Scientist: The target is the ribonuclease P protein component from Micromonosporaceae.
Target sequence: MLAAGQRLRRREDFAATIRNGRRAGRGALVVHYMQSVEARTEPAPRAGFVVSKAVGNAVVRNVVKRRLRHLVRPRLADLPAGSVLVVRALPDAASQRYDILESDLDQALAAVQRPRNRGGRR
Starting binder: QRERREEEDEFFDLDEEFLIALLIDFAKKYRAGLISRRELRRYFNEYFEIFFGGGDYPDVDRIINDVLKFLGQGISEEEIEEKLLRRLAAQ

The predicted pose of the binder on its target:
């Protein structure tokens, strides 16, 4: 909260990840992923969480957010410096088993991190 | 200790406040001639689906028009955010 310009750049980073990042949906989760190649000053990966209003009321959404944070925490540490991750919970996430959400997350993360041979992705 | 601070700095809730600020950013870009009206509408539609998908949400064109009107009136971004939040909640 120190500088408005830093908050704007952070917002732009998450928006760019959603709009232009790699995307993979598995079960009740959608993952967006981007690694900034020019982020020399951001050594730690960052994660944003979107829990749609269609998931439920504030209590339900907070439970889903907490579960996703718990699942993402150990996995975020394994991402390269400059990584930006967005995890979106779809409506079914509120009723899904934790182990299924974990499997969905792992599959989605693998899909967005899979190497591409040519790099000229459009 | 240090990892706790980094963990708190690494996890962000992308909520309605984030959405509203992002929508204002796009509307400003449109007013500055940096994106077209079609692009503006596409971005609003995409983010509304992301944040409200699976449910009902407001008419994108009405929200765009409201945001552009508010920006043209020169009212504070805080007031614009409040007005947009009420508009989104009314749907």
């Amino acid at each position: 909260m120190l500088a408005a310009g830093q908050r704007l750049r952070r917002r732009e980073d998450f928006a760019a990840t959603i709009r232009n990042g790699r995307r993979a949906g598995r079960g009740a989760l959608v993952v967006h992923y981007m690694q900034s190649v020019e982020a020399r000053t951001e050594p730690a990966p960052r994660a944003g969480f979107v829990v749609s209003k269609a998931v439920g009321n504030a209590v339900v959404r907070n439970v889903v957010k907490r579960r996703l944070r718990h699942l993402v925490r150990p996995r975020l540490a394994d991402l390269p410096a400059g990584s930006v991750l967005v995890v979106r919970a779809l409506p079914d996430a509120a009723s899904q088993r934790y182990d299924i959400l974990e499997s969905d997350l792992d599959q989605a993360l693998a899909a967005v991190q899979r190497p591409r041979n040519r790099g000229g992705r459009r | 200790q240090r990892e706790r601070r980094e963990e708190e700095d690494e996890f962000f809730d992308l909520d309605e406040e984030f959405l509203i600020a992002l929508l204002i950013d796009f509307a400003k870009k449109y007013r500055a001639g940096l994106i077209s009206r079609r692009e503006l509408r596409r971005y609003f539609n995409e983010y509304f689906e992301i944040f409200f998908g699976g449910g009902d949400y407001p008419d994108v064109d009405r929200i765009i028009n409201d945001v552009l009107k508010f920006l043209g009136q020169g009212i504070s971004e805080e007031e614009i955010e409040e007005k947009l939040l009420r508009r989104l909640a009314a749907q």
Nothing here was tested at the bench: structures and binding effects alike are a model's predictions. Step 1 makes three replacements in the binder: Glu10 to Gly, Phe11 to Met and Phe52 to Met. Is predicted binding better or worse?

Colleague: Better, by the prediction, so all three carry forward. In a loop, Gly10 keeps the backbone pairing with target Ala47 but loses Glu10's packing on Leu76. On the neighboring strand, Met11 still packs on target Phe49, Arg69 and Arg73, and its backbone now hydrogen-bonds to Arg69. Met52, on a helix, stays against target Lys53. Perhaps flexible methionine suits this mixed surface, but the three changes aren't separated.

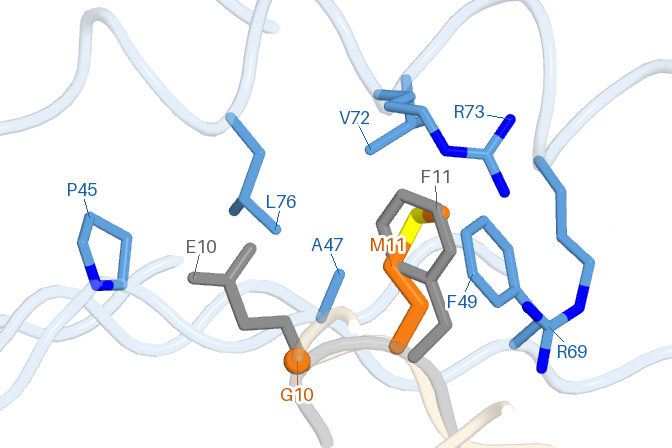
Binder Phe11 to Met and Glu10 to Gly, old side chains gray and new ones orange, near target residues in blue including Phe49, Arg69, Arg73 and Leu76. Each close-up shows one of several predicted models, with close polar atoms joined by dashes; the text goes by what most predictions agree on, which may be fewer bonds.

Scientist: Step 2 has Tyr47 to Met and Gly53 to Glu. What is the predicted consequence for binding?

Colleague: Improvement, and both join the running best. On a helix, Tyr47's side chain had hydrogen-bonded to the backbone of target Ala15; Met47 gives that up and packs on Ile18 and Arg19. In a loop, Gly53 had made only slight contact. Glu53 forms a salt bridge with target Arg88, and its backbone hydrogen-bonds to Ser52. The new opposite-charge pair is a plausible contributor.

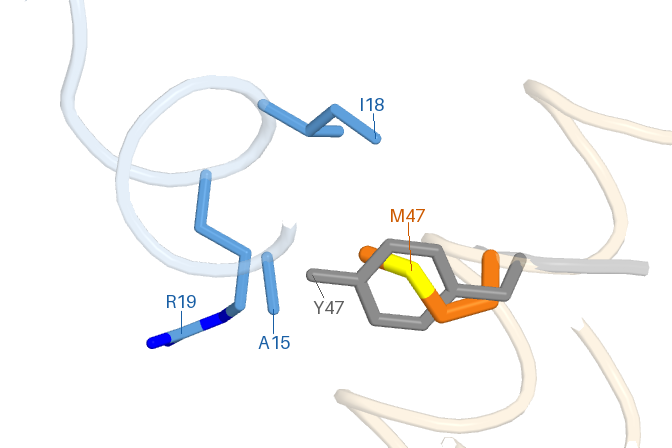
Binder Tyr47 to Met beside target Ala15, Ile18 and Arg19.

Scientist: Step 3 tries Asp13 to Arg with Glu53 to Lys. Would this variant be expected to bind better or worse than the running best?

Colleague: Much worse than the running best, in the prediction, so neither is kept. Asp13, on the strand, had paired with target Arg69, and Glu53 with Arg88. Both replacements turn a negative side chain positive, and the model can't place either new one reliably. Repulsion from the target's arginines is the likely reason, though the pair can't be split.

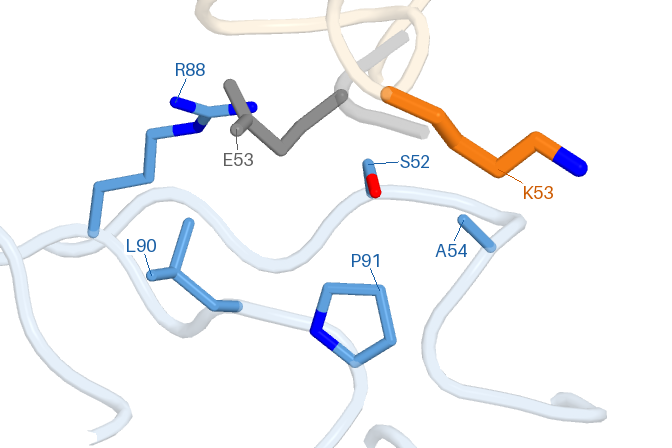
Binder Glu53 to Lys near target Ser52, Arg88 and Leu90.

Scientist: Step 4, briefly: Phe12 to Met, Ile50 to Met, and predicted binding?

Colleague: Impairs it, so the running best stands. On the strand, Phe12 packs on target Arg10, Phe14 and Arg46; Met12 keeps only Phe14, though the backbone pairing with Ala47 and Phe49 survives. On a helix, Met50 keeps Ile18 and Arg88 and adds target Val50. The loss of an aromatic ring between two arginines may be what costs here.

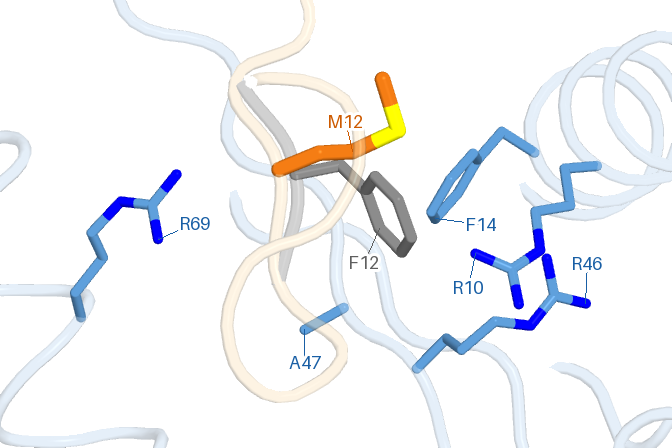
Binder Phe12 to Met near target Arg10, Phe14 and Arg46.

Scientist: Step 5 combines Glu6 to Ala, Asp13 to Tyr and Ile50 to Asp. Does the model expect the binder to hold the target more firmly?

Colleague: No, far less firmly, and all three are dropped. Glu6, on the first helix, and Asp13 each lose a salt bridge with target Arg69; Tyr13 packs on Phe49 and Lys65 instead. Asp50 only grazes Ile18 and Arg88, where isoleucine had packed. Removing two negative charges beside an arginine probably hurts, but Asp50 may share the blame.

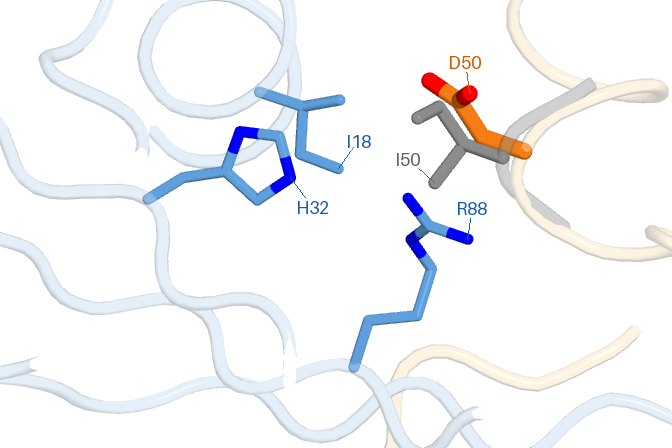
Binder Ile50 to Asp near target Ile18, His32 and Arg88.

Scientist: Step 6 has Asp9 to Glu, Phe12 to Tyr and Ile50 to Val. Is predicted binding worse or better?

Colleague: Better, and these three enter the running best. On the first helix, Asp9 had paired with target Arg73; the longer Glu9 pairs with both Arg69 and Arg73. Tyr12 and Val50 keep the contacts of the residues they replace, while Asp13 shifts its salt bridge from Arg69 to Lys65. Glu9's extra reach is a reasonable explanation, not an isolated one.

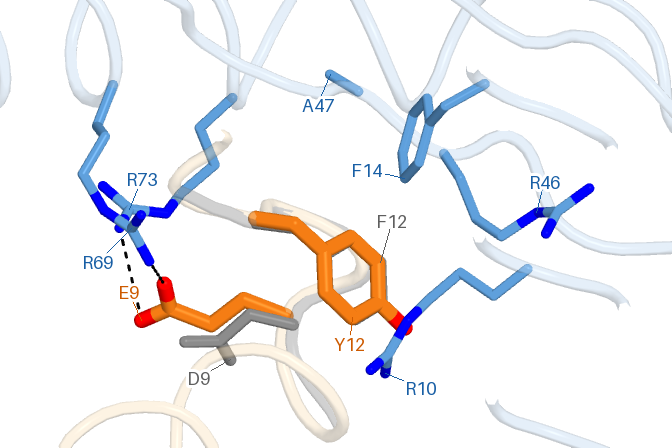
Binder Phe12 to Tyr and Asp9 to Glu near target Arg10, Arg46, Arg69 and Arg73.

Scientist: Step 7 is Tyr12 to Trp, Phe18 to Met and Val50 to Lys. A verdict on the predicted effect on binding?

Colleague: Decline, and a large one; nothing is kept. Trp12 retains Tyr12's contacts. Met18, on the second helix, still packs on target Arg11 but loses Phe14. Lys50 still touches Ile18 and Arg88, yet now lies near Arg23, another positive charge. That repulsion is the clearest suspect, though Trp12 and Met18 aren't cleared.

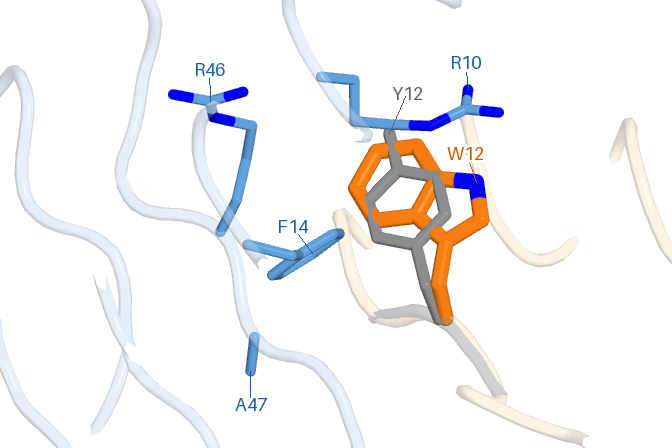
Binder Tyr12 to Trp near target Arg10, Phe14, Arg46 and Ala47.

Scientist: Step 8 puts in Arg5 to Gly, Met11 to Ala and Asp13 to Ala. Better or worse than the running best, as predicted?

Colleague: Far worse than the running best, which remains unchanged. Position 5 has no steady target contact before or after. Ala11 loses Met11's packing on target Phe49, Arg69 and Arg73, along with the backbone hydrogen bond to Arg69. Ala13 still packs on Lys65 but can't form Asp13's salt bridge. Alanine is probably too small at 11 and lacks the charge needed at 13.

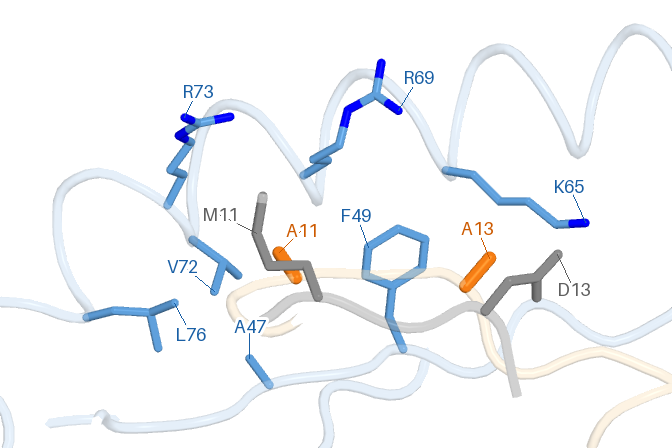
Binder Met11 to Ala and Asp13 to Ala near target Phe49, Lys65, Arg69 and Arg73.

Scientist: Step 9, briefly: Leu22 to Ile, Glu49 to Ala, and predicted binding?

Colleague: No real effect, so the running best is retained. Ile22, on the second helix, packs on target Arg11 and Ala15 just as Leu22 does. Position 49, on the third helix, only brushes Arg88 with either residue. Leucine and isoleucine are similar in size and greasiness, which fits the result.

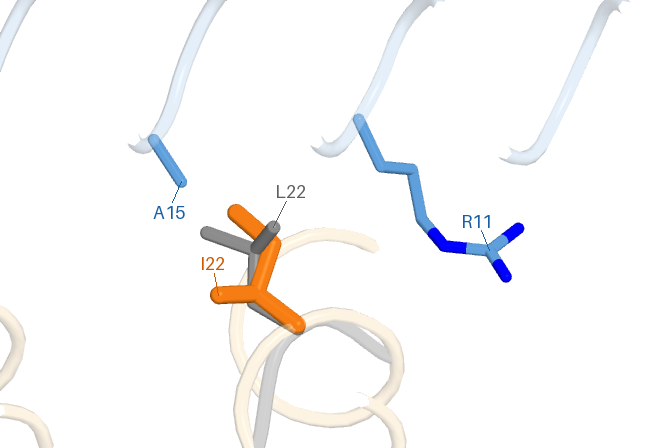
Binder Leu22 to Ile beside target Arg11 and Ala15.

Scientist: Step 10 takes Leu22 to Phe and Phe26 to Trp. Would the binder be predicted to hold on more firmly?

Colleague: No, less firmly, and both are discarded. Phe22 keeps the packing on target Arg11 and Ala15, and Trp26, on the same helix, gains contact with Ala15 and Arg19. Elsewhere, binder Phe51 loses its packing on Ile18. The contacts don't really explain the decline; extra bulk at two nearby positions may strain the fit.

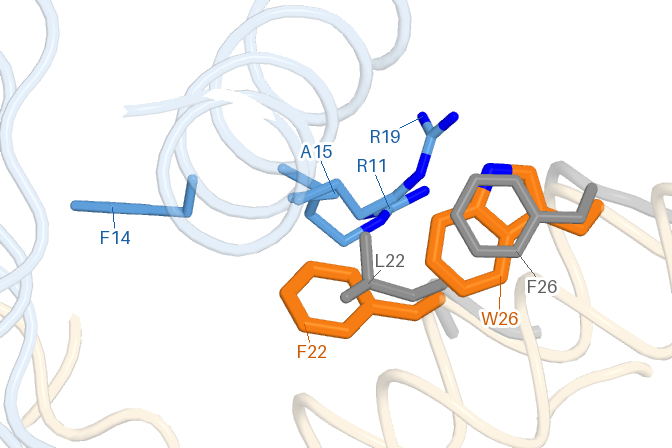
Binder Leu22 to Phe and Phe26 to Trp near target Arg11, Phe14, Ala15 and Arg19.

Scientist: Step 11 has Glu16 to Asp, Ala32 to Ser and Ala90 to Leu. Worse or better binding, by the prediction?

Colleague: Neither; it's about level, and the running best stays. On the second helix, Asp16 keeps Glu16's salt bridge with target Lys53 but not its packing there. Positions 32 and 90 have no steady target contact. Keeping the negative charge at 16 may be enough.

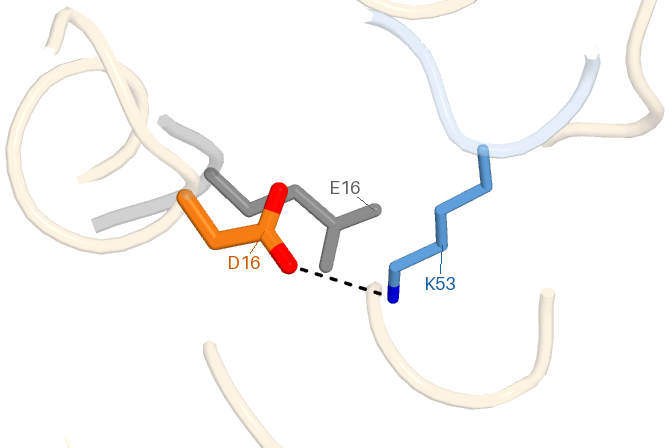
Binder Glu16 to Asp beside target Lys53.

Scientist: Step 12 is Ile20 to Val with Ala21 to Gly. The predicted consequence?

Colleague: None, so neither is adopted. Both sit on the second helix. Position 20 doesn't touch the target steadily, and Gly21 only skims Arg11, where Ala21 packs. Alanine's side chain is tiny, so there is probably little contact to lose.

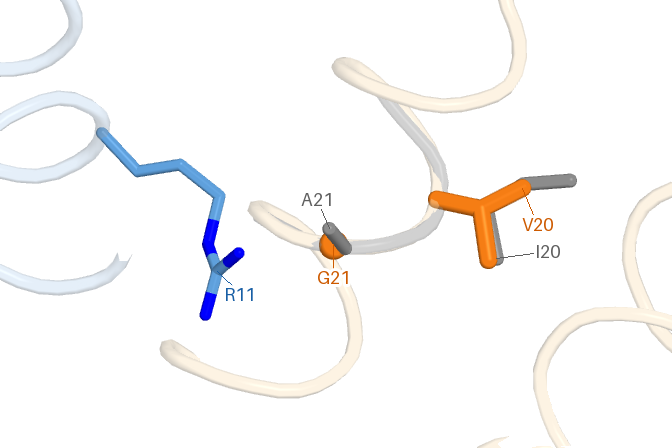
Binder Ala21 to Gly and Ile20 to Val near target Arg11.

Scientist: Step 13 pairs Leu14 to Met with, again, Ala21 to Gly. Predicted to be better or worse than the running best?

Colleague: Neither; about the same, and the running best holds. In its loop, Met14 reproduces all of Leu14's contacts: packing on target Phe14, Gly48, Phe49, Val50 and Val86, plus backbone pairing with Phe49. Both side chains are nonpolar and of similar size, which likely makes them interchangeable. Gly21 again weakens the touch on Arg11 without a predicted cost.

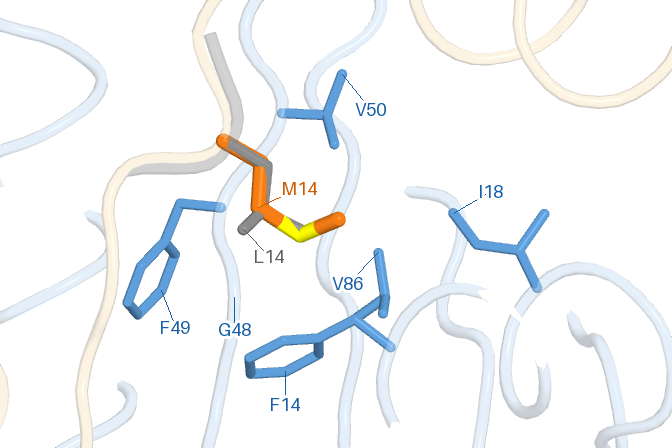
Binder Leu14 to Met among target Phe14, Phe49, Val50 and Val86.

Scientist: Step 14, briefly: Glu39 to Gln, Gln73 to Glu, Leu88 to Ile, and predicted binding?

Colleague: No effect to speak of, and the running best is unchanged. These positions, on the third, fourth and fifth helices, have no steady target contact with either residue. Mild replacements away from the interface would be expected to matter little.

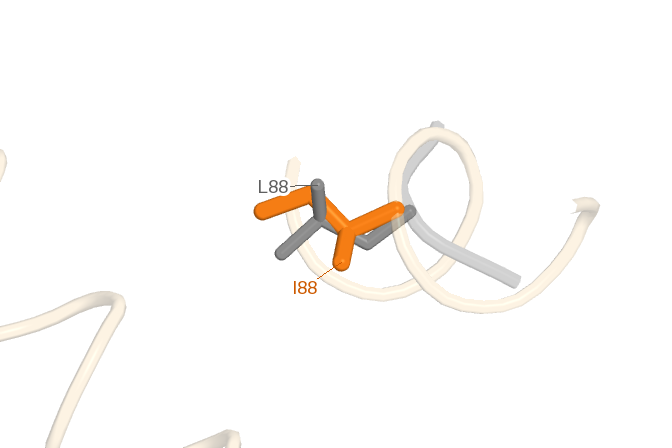
Binder Leu88 to Ile, with no target residue close enough to be drawn.

Scientist: Step 15 neutralizes two acids: Glu46 to Gln and Glu53 to Gln. Does the model expect a firmer hold?

Colleague: No, about as firm as before, so both glutamates stay. On the third helix, Gln46 gives up Glu46's salt bridge with target Arg19 and barely touches it. Gln53 loses the salt bridge with Arg88 and the backbone bond to Ser52, but its side chain hydrogen-bonds to the backbone of Ala89. That new bond may offset some of the loss.

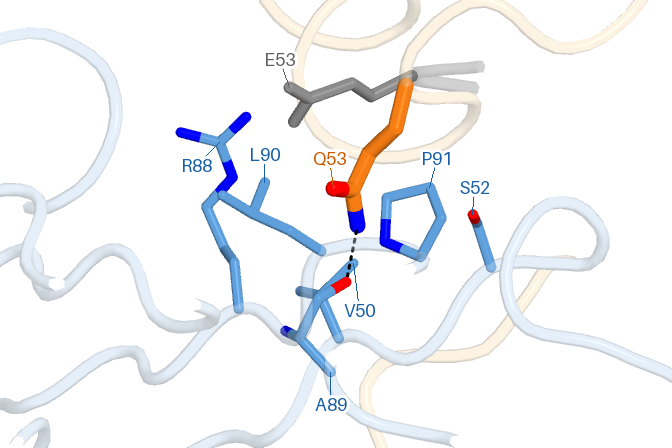
Binder Glu53 to Gln near target Ser52, Arg88 and Ala89.

Scientist: Step 16 has Glu9 to Asp, Tyr43 to Phe and Glu46 to Trp. Is predicted binding worse or better?

Colleague: Worse, by a wide margin, and all three are rejected. The shorter Asp9 keeps target Arg73 but loses Arg69. On the third helix, Phe43 loses Tyr43's hydrogen bond and packing with Arg19, while Trp46 trades its salt bridge there for packing on Ile18. Less polar, less charged contact with the arginines is a likely cause, though no single change can be blamed.

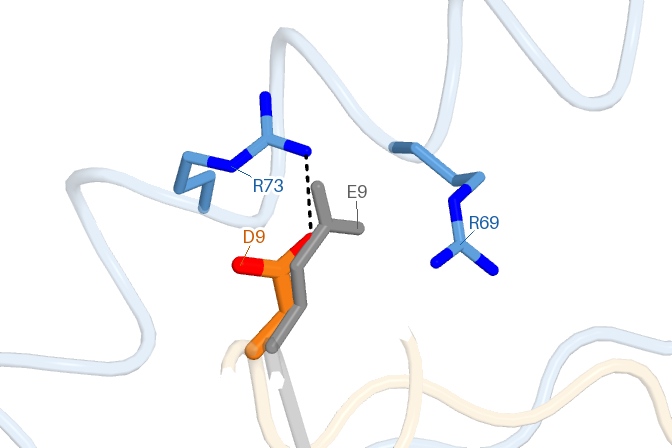
Binder Glu9 to Asp near target Arg69 and Arg73.

Scientist: Which design finishes best?

Colleague: The one from step 6, predicted to bind far better than the start. It carries Glu9, Gly10, Met11, Tyr12, Met47, Val50, Glu53 and Met52.
Final binder: QRERREEEEGMYDLDEEFLIALLIDFAKKYRAGLISRRELRRYFNEMFEVFMEGGDYPDVDRIINDVLKFLGQGISEEEIEEKLLRRLAAQ

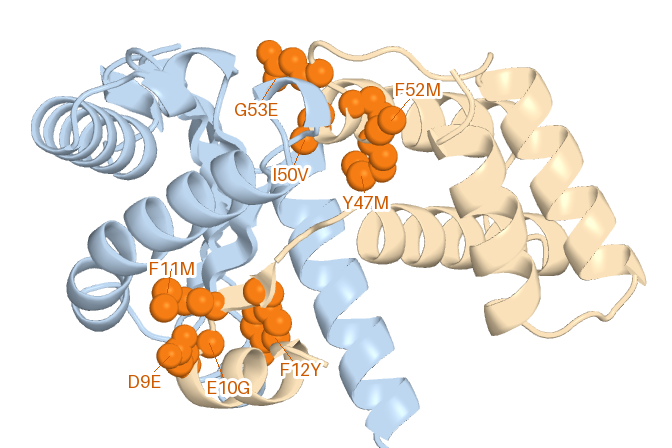
The whole final complex, target pale blue and binder pale orange, with side chains that differ from the start as orange spheres.

Scientist: So what does this target want from a binder?

Colleague: The predictions favor negative charge against its many arginines and lysines. Glu9 faces Arg69 and Arg73, and Asp13 faces Lys65; every set that replaced Asp13 fared far worse, though always with other changes. Position 16 accepts either acid. Position 53 tolerates glutamine, but lysine there appeared in a far worse set.

Between the charges, the strand wants an aromatic at 12, with tyrosine in the best design and tryptophan unresolved, and methionine rather than alanine at 11. Leucine or methionine serves at 14, and leucine or isoleucine at 22. Position 50 favors valine or isoleucine; aspartate and lysine both appeared in far worse sets. Methionine at 47 and tyrosine at 43 look worth keeping.

Avoid, then, adding positive charge near Arg69 or Arg88, shrinking position 11, or adding bulk around 22 and 26. Most of these changes were tried in combination, so treat each as a lead rather than a rule.